Student: The target is a phasin family protein from Hyphomicrobiales: MAYGKLSENGLKTAIDQTKEAIQRGHDLLKTVAEKPTTKGLELVAASTPLLIEKLEQDLAKLEKALEKKSKA

The starting nanobody, numbered sequentially, is: QVQLVESGGGLVQPGGSLRLSCAASGSISSSDVFGWYRQAPGKQRELVAHILSGDITGYADSVKGRFTISRDNAKNTVYLQMNSLKPEDTAVYYCNEAKDPFAIGYGDDDAPGSSWGQGTQVTVSS

Backbone model:
Amino acid sequence: MAYGKLSENGLKTAIDQTKEAIQRGHDLLKTVAEKPTTKGLELVAASTPLLIEKLEQDLAKLEKALEKKSKA
Amino acid sequence: QVQLVESGGGLVQPGGSLRLSCAASGSISSSDVFGWYRQAPGKQRELVAHILSGDITGYADSVKGRFTISRDNAKNTVYLQMNSLKPEDTAVYYCNEAKDPFAIGYGDDDAPGSSWGQGTQVTVSS
């Protein structure tokens, strides 16, 4: 994704949305750990850490882009 | 929110292959999440494969190594390649979209935010 094309407000919105998605991923992992899992939930629980990792990488890139945009 | 239509099912012998297609009636984005589900008679619908943002994929243990989910965003289509088919793969197969792959129930019979289409029948019989 080309973050340099987003406005400063666009970057702030994307950062907030990404943080919220990461938190929801962690909430899902906690909920699955607290309940008997079905096969479908096991599949989702196995994929969730990978998606969180990708979202954390995206967040780092977004925050770097915002820092550059704010100093320009 | 888009309408999804499944196709590509049929009757095959054990060991055979089929490719299912899931055609969207409207635009889909690369951030949209899709799953393939199946339901055999008298059983609950189960998630067998999903594709998430960044092309992260996941598979039920019963289909790992045999099924491959993929998508072609230019064609608004998601695919399920099914190889080495077994009689226990016999079911009606459905695709569905999940706006939030983290919602509780994604991958269960109560997939979030979905109305189920007619599906496509896969029958594996010698």
């Amino acid at each position: 994704m080309a973050y340099g094309k987003l406005s400063e407000n666009g970057l702030k919105t994307a950062i907030d949305q990404t943080k919220e998605a990461i938190q929801r991923g962690h909430d899902l992992l906690k909920t699955v750990a607290e309940k008997p899992t079905t096969k479908g939930l096991e599949l989702v629980a196995a994929s969730t850490p990978l998606l969180i990792e990708k979202l954390e990488q995206d967040l780092a890139k977004l925050e770097k882009a915002l820092e550059k945009k704010s100093k320009a | 929110q888009v309408q999804l239509v499944e196709s590509g099912g049929g009757l095959v012998q054990p060991g055979g292959s089929l490719r299912l297609s899931c055609a969207a009636s409207g635009s889909i984005s690369s951030s949209d999440v899709f799953g393939w589900y199946r339901q055999a008679p008298g059983k609950q619908r189960e998630l067998v494969a999903h594709i998430l943002s960044g092309d992260i994929t996941g598979y039920a243990d019963s289909v790992k190594g045999r099924f491959t989910i993929s998508r072609d965003n230019a064609k608004n289509t998601v695919y399920l390649q099914m190889n080495s088919l077994k009689p226990e793969d016999t079911a009606v197969y459905y695709c569905n979209e999940a706006k939030d792959p983290f919602a509780i129930g994604y991958g269960d019979d109560d997939a979030p935010g979905s109305s189920w289409g007619q599906g496509t029948q896969v029958t594996v019989s010698s």

Tutor: All the structures here are computed, as is every verdict on whether a mutation strengthens, weakens or maintains binding; none is measured.

Student: Would Y59R+G105W make this binder worse or better at binding the target?

Tutor: Worse, by prediction. The binder's Tyr59, in CDR2, only grazes the target's Leu43, and Gly105, in CDR3, grazes the target's Leu41. The variant has no reliable pose, so its contacts are unknown. Tryptophan may be too bulky for a glycine's place, but either mutation could be responsible. The starting design remains our template, the best so far.

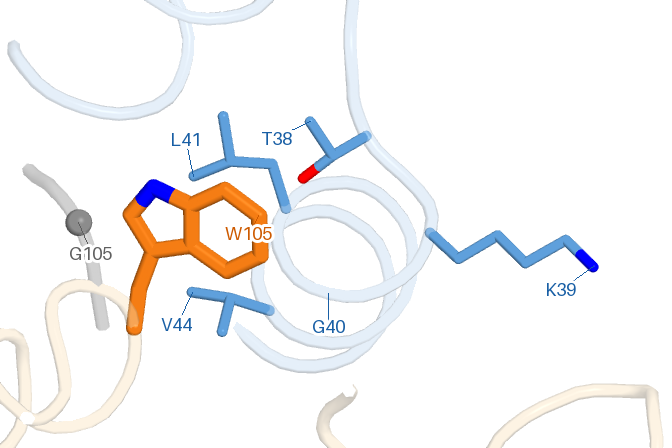
G105W laid onto the earlier pose near target Thr38, Leu41 and Val44, with the old side chain gray, the new one orange and target residues blue. The close-ups each come from a single predicted structure, whose polar contacts are dashed; the text counts only contacts that most of the models share.

Student: Can a G58D variant out-bind the template?

Tutor: No, it is predicted to fall short. Gly58 in CDR2 lies just within reach of the target's Leu43 and Ser47, and with aspartate there the model cannot place the binder with confidence. I infer that a charged side chain fits poorly so near a largely nonpolar helix face, or that the backbone needs glycine's flexibility.

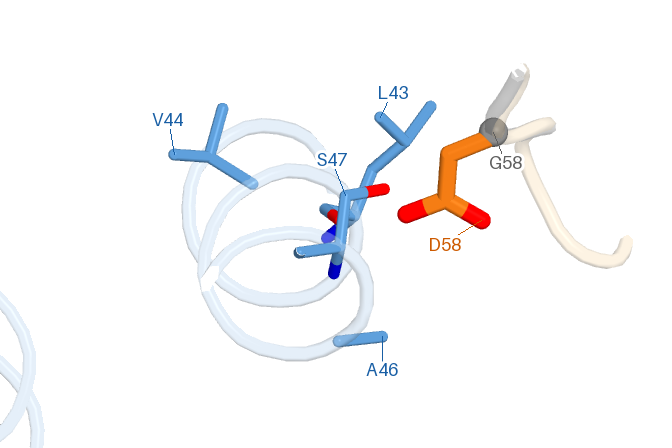
G58D laid onto the earlier pose, with target Leu43, Val44, Ala46 and Ser47.

Student: Is binding preserved with A103T+I104L?

Tutor: Preserved and improved, the predictions say. Neither CDR3 position touches the target consistently, before or after. Elsewhere, the binder's His50 now nestles against the target's Ser47, while its Phe102 loses the target's Thr48 and Leu55. The loop may settle differently, but the contacts don't really explain the gain. Both mutations enter the template.

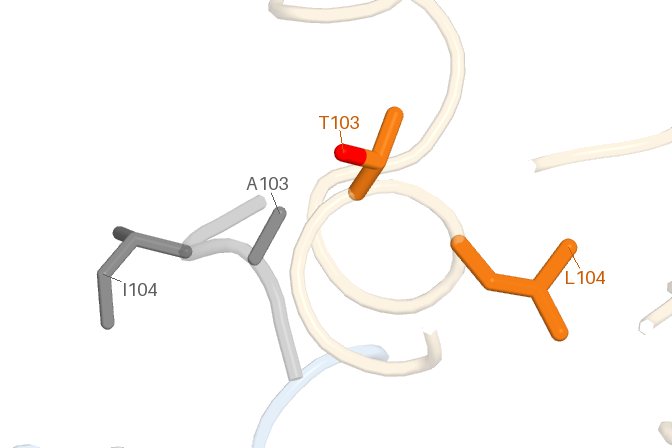
A103T+I104L, with the old binder laid onto the new pose and no target residue near enough to draw.

Student: Would H50Y weaken binding or strengthen it?

Tutor: It weakens predicted binding greatly. His50 in CDR2 rests against the target's Leu43, Val44 and Ser47 and hydrogen-bonds to that serine. Tyrosine leaves no dependable pose. It is also aromatic and can form hydrogen bonds, but it is longer, so it probably cannot reproduce histidine's fit. We keep histidine.

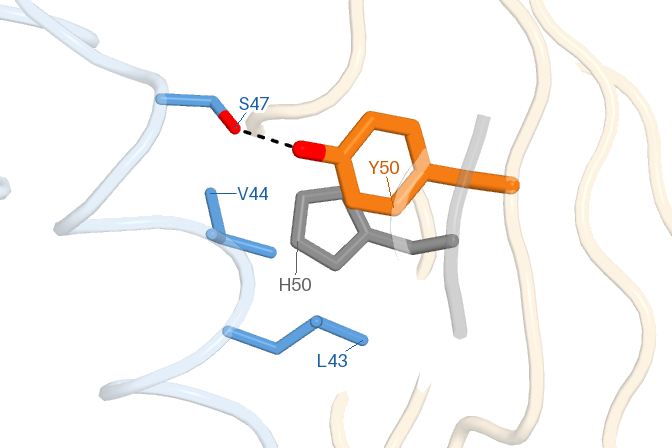
H50Y beside target Leu43, Val44 and Ser47.

Student: Can H50L+F102T beat the template?

Tutor: No, it falls far short in the predictions, with no convincing pose. Leucine cannot make His50's hydrogen bond to the target's Ser47. In CDR3, threonine offers much less nonpolar surface than Phe102, which leans on the target's Leu28. Both losses could matter, and this step can't separate them.

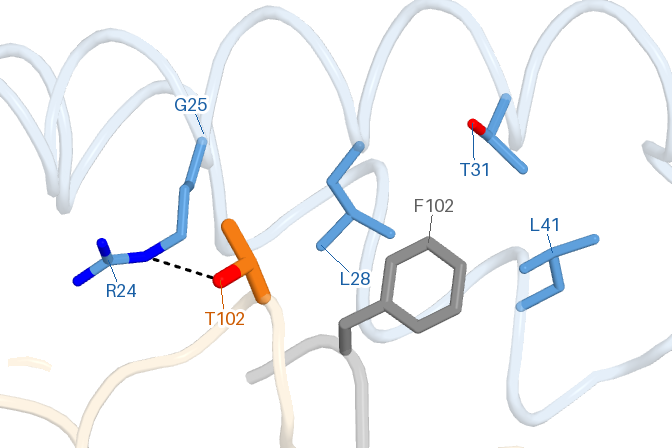
F102T with target Arg24, Gly25, Leu28, Thr31 and Leu41.

Student: Does binding survive G58V+Y106I?

Tutor: No, it is predicted to drop sharply. In the template, Gly58 skims the target's Ser47, and Tyr106 in CDR3 lies against the target's Leu41. The variant's placement is uncertain. Valine is uncharged, so if position 58 is the trouble, crowding or backbone strain would account for both it and aspartate. Isoleucine at 106 may contribute too.

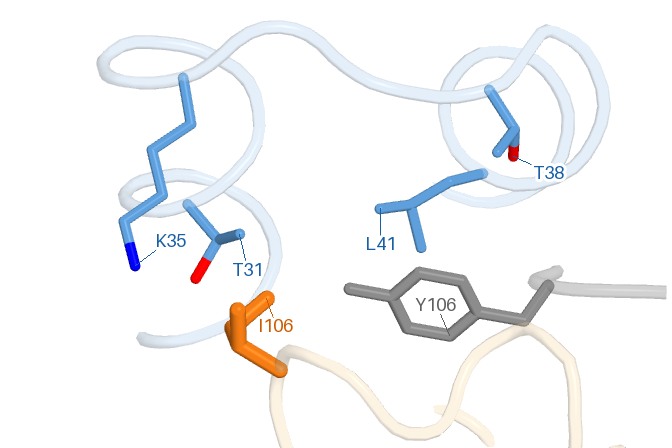
Y106I laid onto the earlier pose, with target Thr31, Lys35, Thr38 and Leu41.

Student: Would L52N+P101L make the binder worse or better?

Tutor: Worse, as modelled. Leu52 in CDR2 and Pro101 in CDR3 both meet the target's Leu51, and the variant yields no trustworthy pose. Asparagine puts a polar amide where leucine met leucine, while replacing proline frees the backbone and adds a longer nonpolar side chain. This pair alone can't tell us what each does.

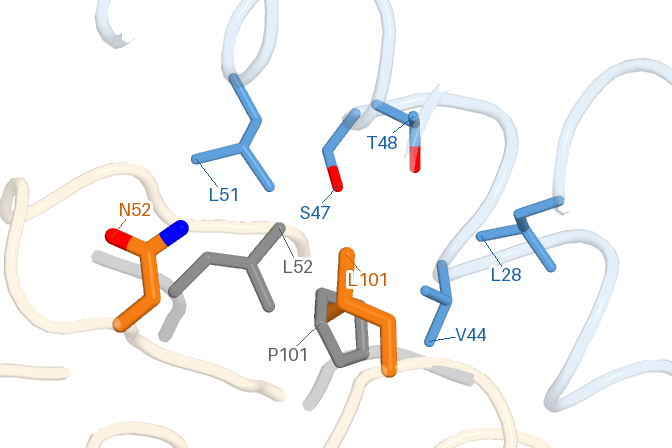
L52N+P101L with target Leu28, Val44, Ser47, Thr48 and Leu51.

Student: Can H50M+T57N out-bind the template?

Tutor: No, its predicted binding is far weaker, again without a settled pose. Thr57 in CDR2 only brushes the target's Ser47, whereas His50 hydrogen-bonds to it, which methionine is poorly equipped to do. T57N may share the blame, but tyrosine, leucine and methionine at 50 have all accompanied large losses. That suggests histidine's shape and polarity are needed together.

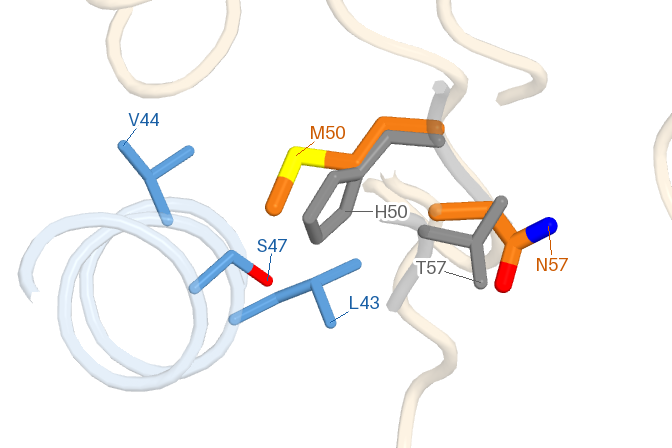
H50M+T57N near target Leu43, Val44 and Ser47.

Student: Is binding preserved with P101L alone?

Tutor: Preserved and improved, according to the model. Where Pro101 reached the target's Leu51, leucine reaches Val44 as well, and the binder's Leu104 now also meets Val44. A longer hydrophobic side chain plausibly covers this nonpolar patch more fully. It also points to L52N as the harmful half of the earlier pair. P101L joins the template.

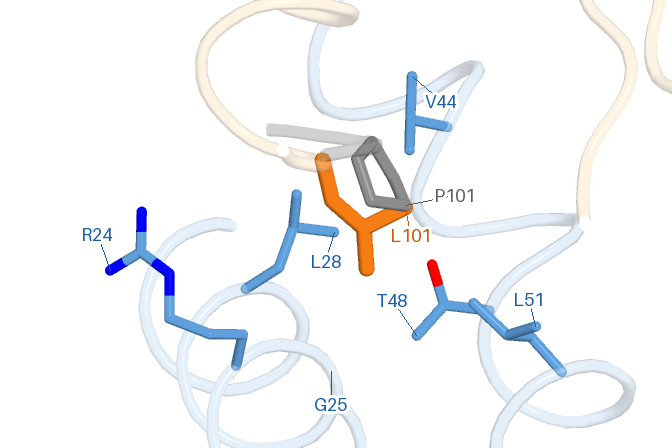
P101L with target residues including Leu28, Val44, Thr48 and Leu51.

Student: Would F102M+L104I hurt or help?

Tutor: It is expected to hurt. In this template, Phe102 spreads across the target's Arg24, Asp27, Leu28 and Thr31. Methionine keeps Leu28 and Thr31 and picks up Leu41, but gives up Arg24 and Asp27. Isoleucine at 104 touches the target's Val44 just as leucine did. The binder's Leu101 gains the target's Leu28, and the Gly105 backbone hydrogen-bonds to the target's Thr38, yet these don't compensate. Losing the broad ring is a plausible cause, though it isn't isolated.

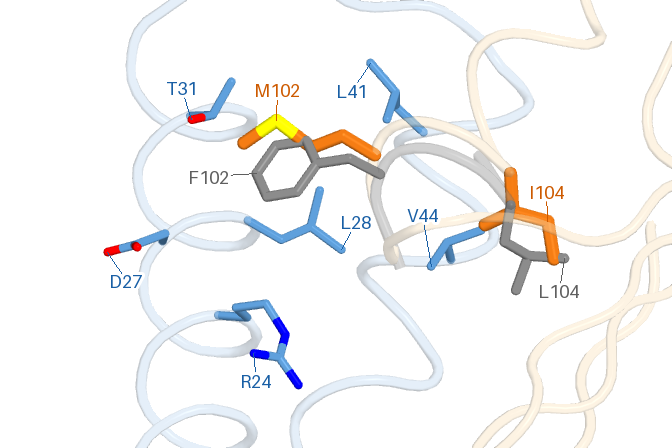
F102M+L104I with target Arg24, Asp27, Leu28, Thr31, Leu41 and Val44.

Student: Can L104I+G105V outdo the template?

Tutor: No, it is predicted to fall far short. Position 104 still touches the target's Val44. Gly105 skirted the target's Thr38, Gly40, Leu41 and Val44, and valine presses directly on the last three. Although the binder's Leu101 gains the target's Leu28, His50 loses its close fit against Ser47, and Tyr106 loses Leu41. Valine may act as a wedge, making contacts at its neighbors' expense. L104I is in both of these weaker pairs, though, so it remains a suspect.

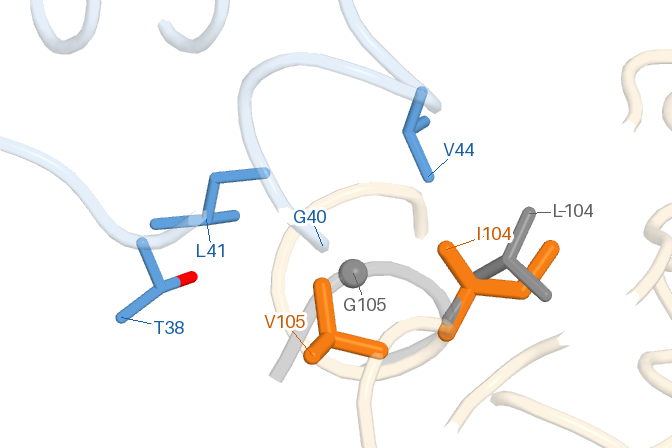
L104I+G105V with target Thr38, Gly40, Leu41 and Val44.

Student: Does binding hold up with V33L+Y106D?

Tutor: It holds and improves, by prediction. Position 33, in CDR1, has no lasting target contact as valine or leucine. Aspartate at 106 stays against the target's Leu41, as tyrosine did, and the binder's Leu101 extends to the target's Leu28. Aspartate is no natural partner for leucine, and that Leu28 contact also appeared in weaker variants, so the contacts leave this gain unexplained. Both mutations go into the template, with neither credited alone.

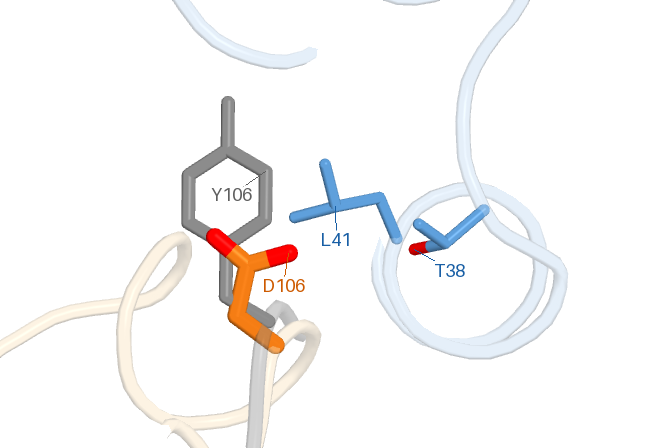
Y106D beside target Thr38 and Leu41.

Student: Would G54D make the binder worse or better?

Tutor: Neither, as far as the predictions can tell. Gly54 in CDR2 lightly touches the target's Lys54. Opposite charges might attract, but the aspartate makes no stable target contact. The binder's Ser53 and Ile56 do settle against that lysine, and Gly105 forms a backbone-to-backbone hydrogen bond with the target's Leu41, for no net benefit. The template stays as it is.

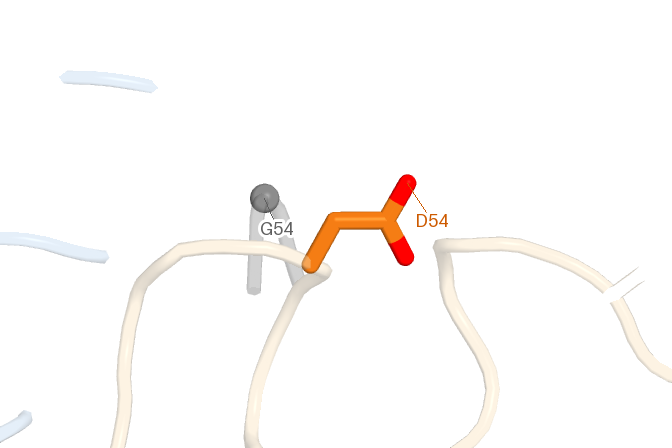
G54D, with the old binder laid onto the new pose and no target residue within drawing range.

Student: Can G58D out-bind the template we have now?

Tutor: No, here it is predicted to fall far short. Gly58 still just brushes the target's Ser47, and aspartate again leaves the pose unresolved. Seeing this in two backgrounds strengthens the inference that the position needs glycine's small size or flexibility, however little it touches.

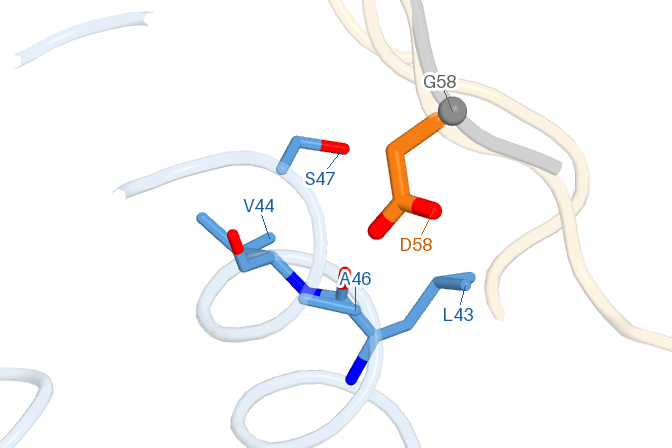
G58D laid onto the preceding design's pose, near target Leu43, Val44, Ala46 and Ser47.

Student: Is binding preserved with S53I+L101W?

Tutor: No, the model has it greatly reduced. Ser53 in CDR2 grazed the target's Leu51 and Lys54, and isoleucine sits firmly against Leu51. Leu101 spanned the target's Leu28, Val44 and Leu51. Tryptophan keeps both leucines but trades Val44 for Arg24 and Gly25, while the binder's Phe102 loses Arg24. The large ring may intrude on its neighbor's place, although S53I could also be costly.

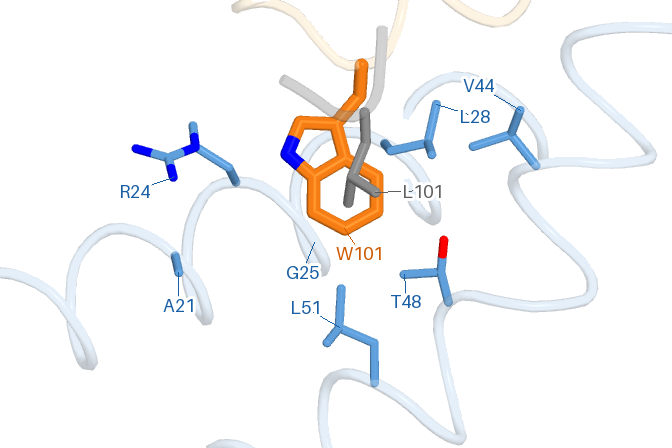
L101W with target residues including Arg24, Gly25, Leu28, Val44 and Leu51.

Student: Would F102E make binding worse or better?

Tutor: Worse, in the predictions. Glutamate abandons Phe102's contacts with the target's Arg24, Asp27, Leu28 and Thr31 and lies against Leu41 instead, forming no salt bridge with the arginine. A new backbone hydrogen bond between the binder's Gly105 and the target's Leu41 doesn't make up for it. Together with the threonine and methionine variants, this single mutation suggests the site favors a broad hydrophobic ring.

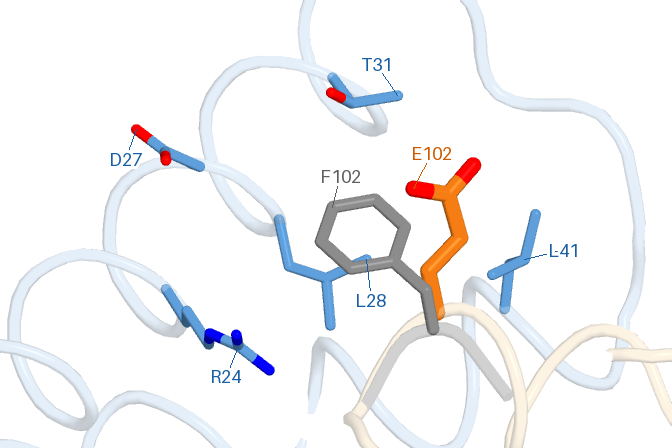
F102E with target Arg24, Asp27, Leu28, Thr31 and Leu41.

Student: Which design comes out best overall?

Tutor: The template carrying V33L+P101L+A103T+I104L+Y106D. It is predicted to bind far better than the starting nanobody, with moderate confidence in the modelled interface. Its sequence is: QVQLVESGGGLVQPGGSLRLSCAASGSISSSDLFGWYRQAPGKQRELVAHILSGDITGYADSVKGRFTISRDNAKNTVYLQMNSLKPEDTAVYYCNEAKDLFTLGDGDDDAPGSSWGQGTQVTVSS

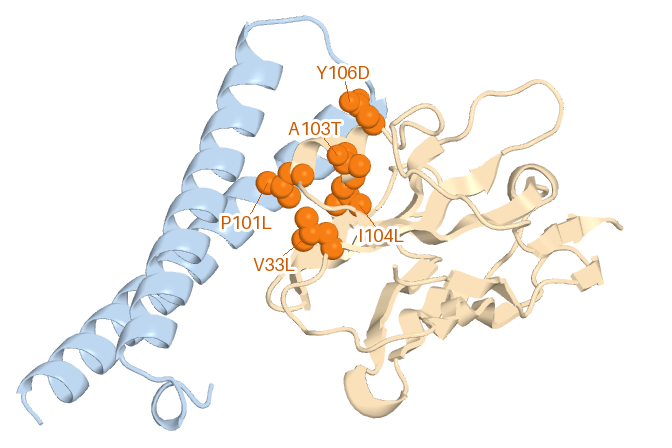
The whole final complex, with the target pale blue, the binder pale orange and side chains that differ from the start as orange spheres.

Student: So what does this target want from a binder?

Tutor: The predictions favor nonpolar coverage of its helices, with well-placed polar anchors. In CDR2, they favor histidine at 50, hydrogen-bonded to the target's Ser47 and nestled against Leu43 and Val44. Around it, hydrophobic side chains suit the binder's Leu52, Ile56 and framework Leu47, which between them cover the target's Leu43, Leu50 and Leu51.

In CDR3, they favor leucine at 101, bridging the target's Leu28, Val44 and Leu51, and phenylalanine at 102, lying across Arg24, Asp27, Leu28 and Thr31. The binder's Leu104 meets the target's Val44, and Asp106 meets Leu41, though each arrived with another mutation. The binder's Asp100 makes a salt bridge with the target's Arg24, but no step tests replacing it.

The predictions argue against replacing the binder's His50 or Gly58, or putting a polar side chain at 52 or 102. Less certainly, since the evidence comes from paired mutations, they discourage bulk at 105 and tryptophan at 101. Extra contacts are not enough: several variants gain some, yet lose established ones and are predicted to bind more weakly.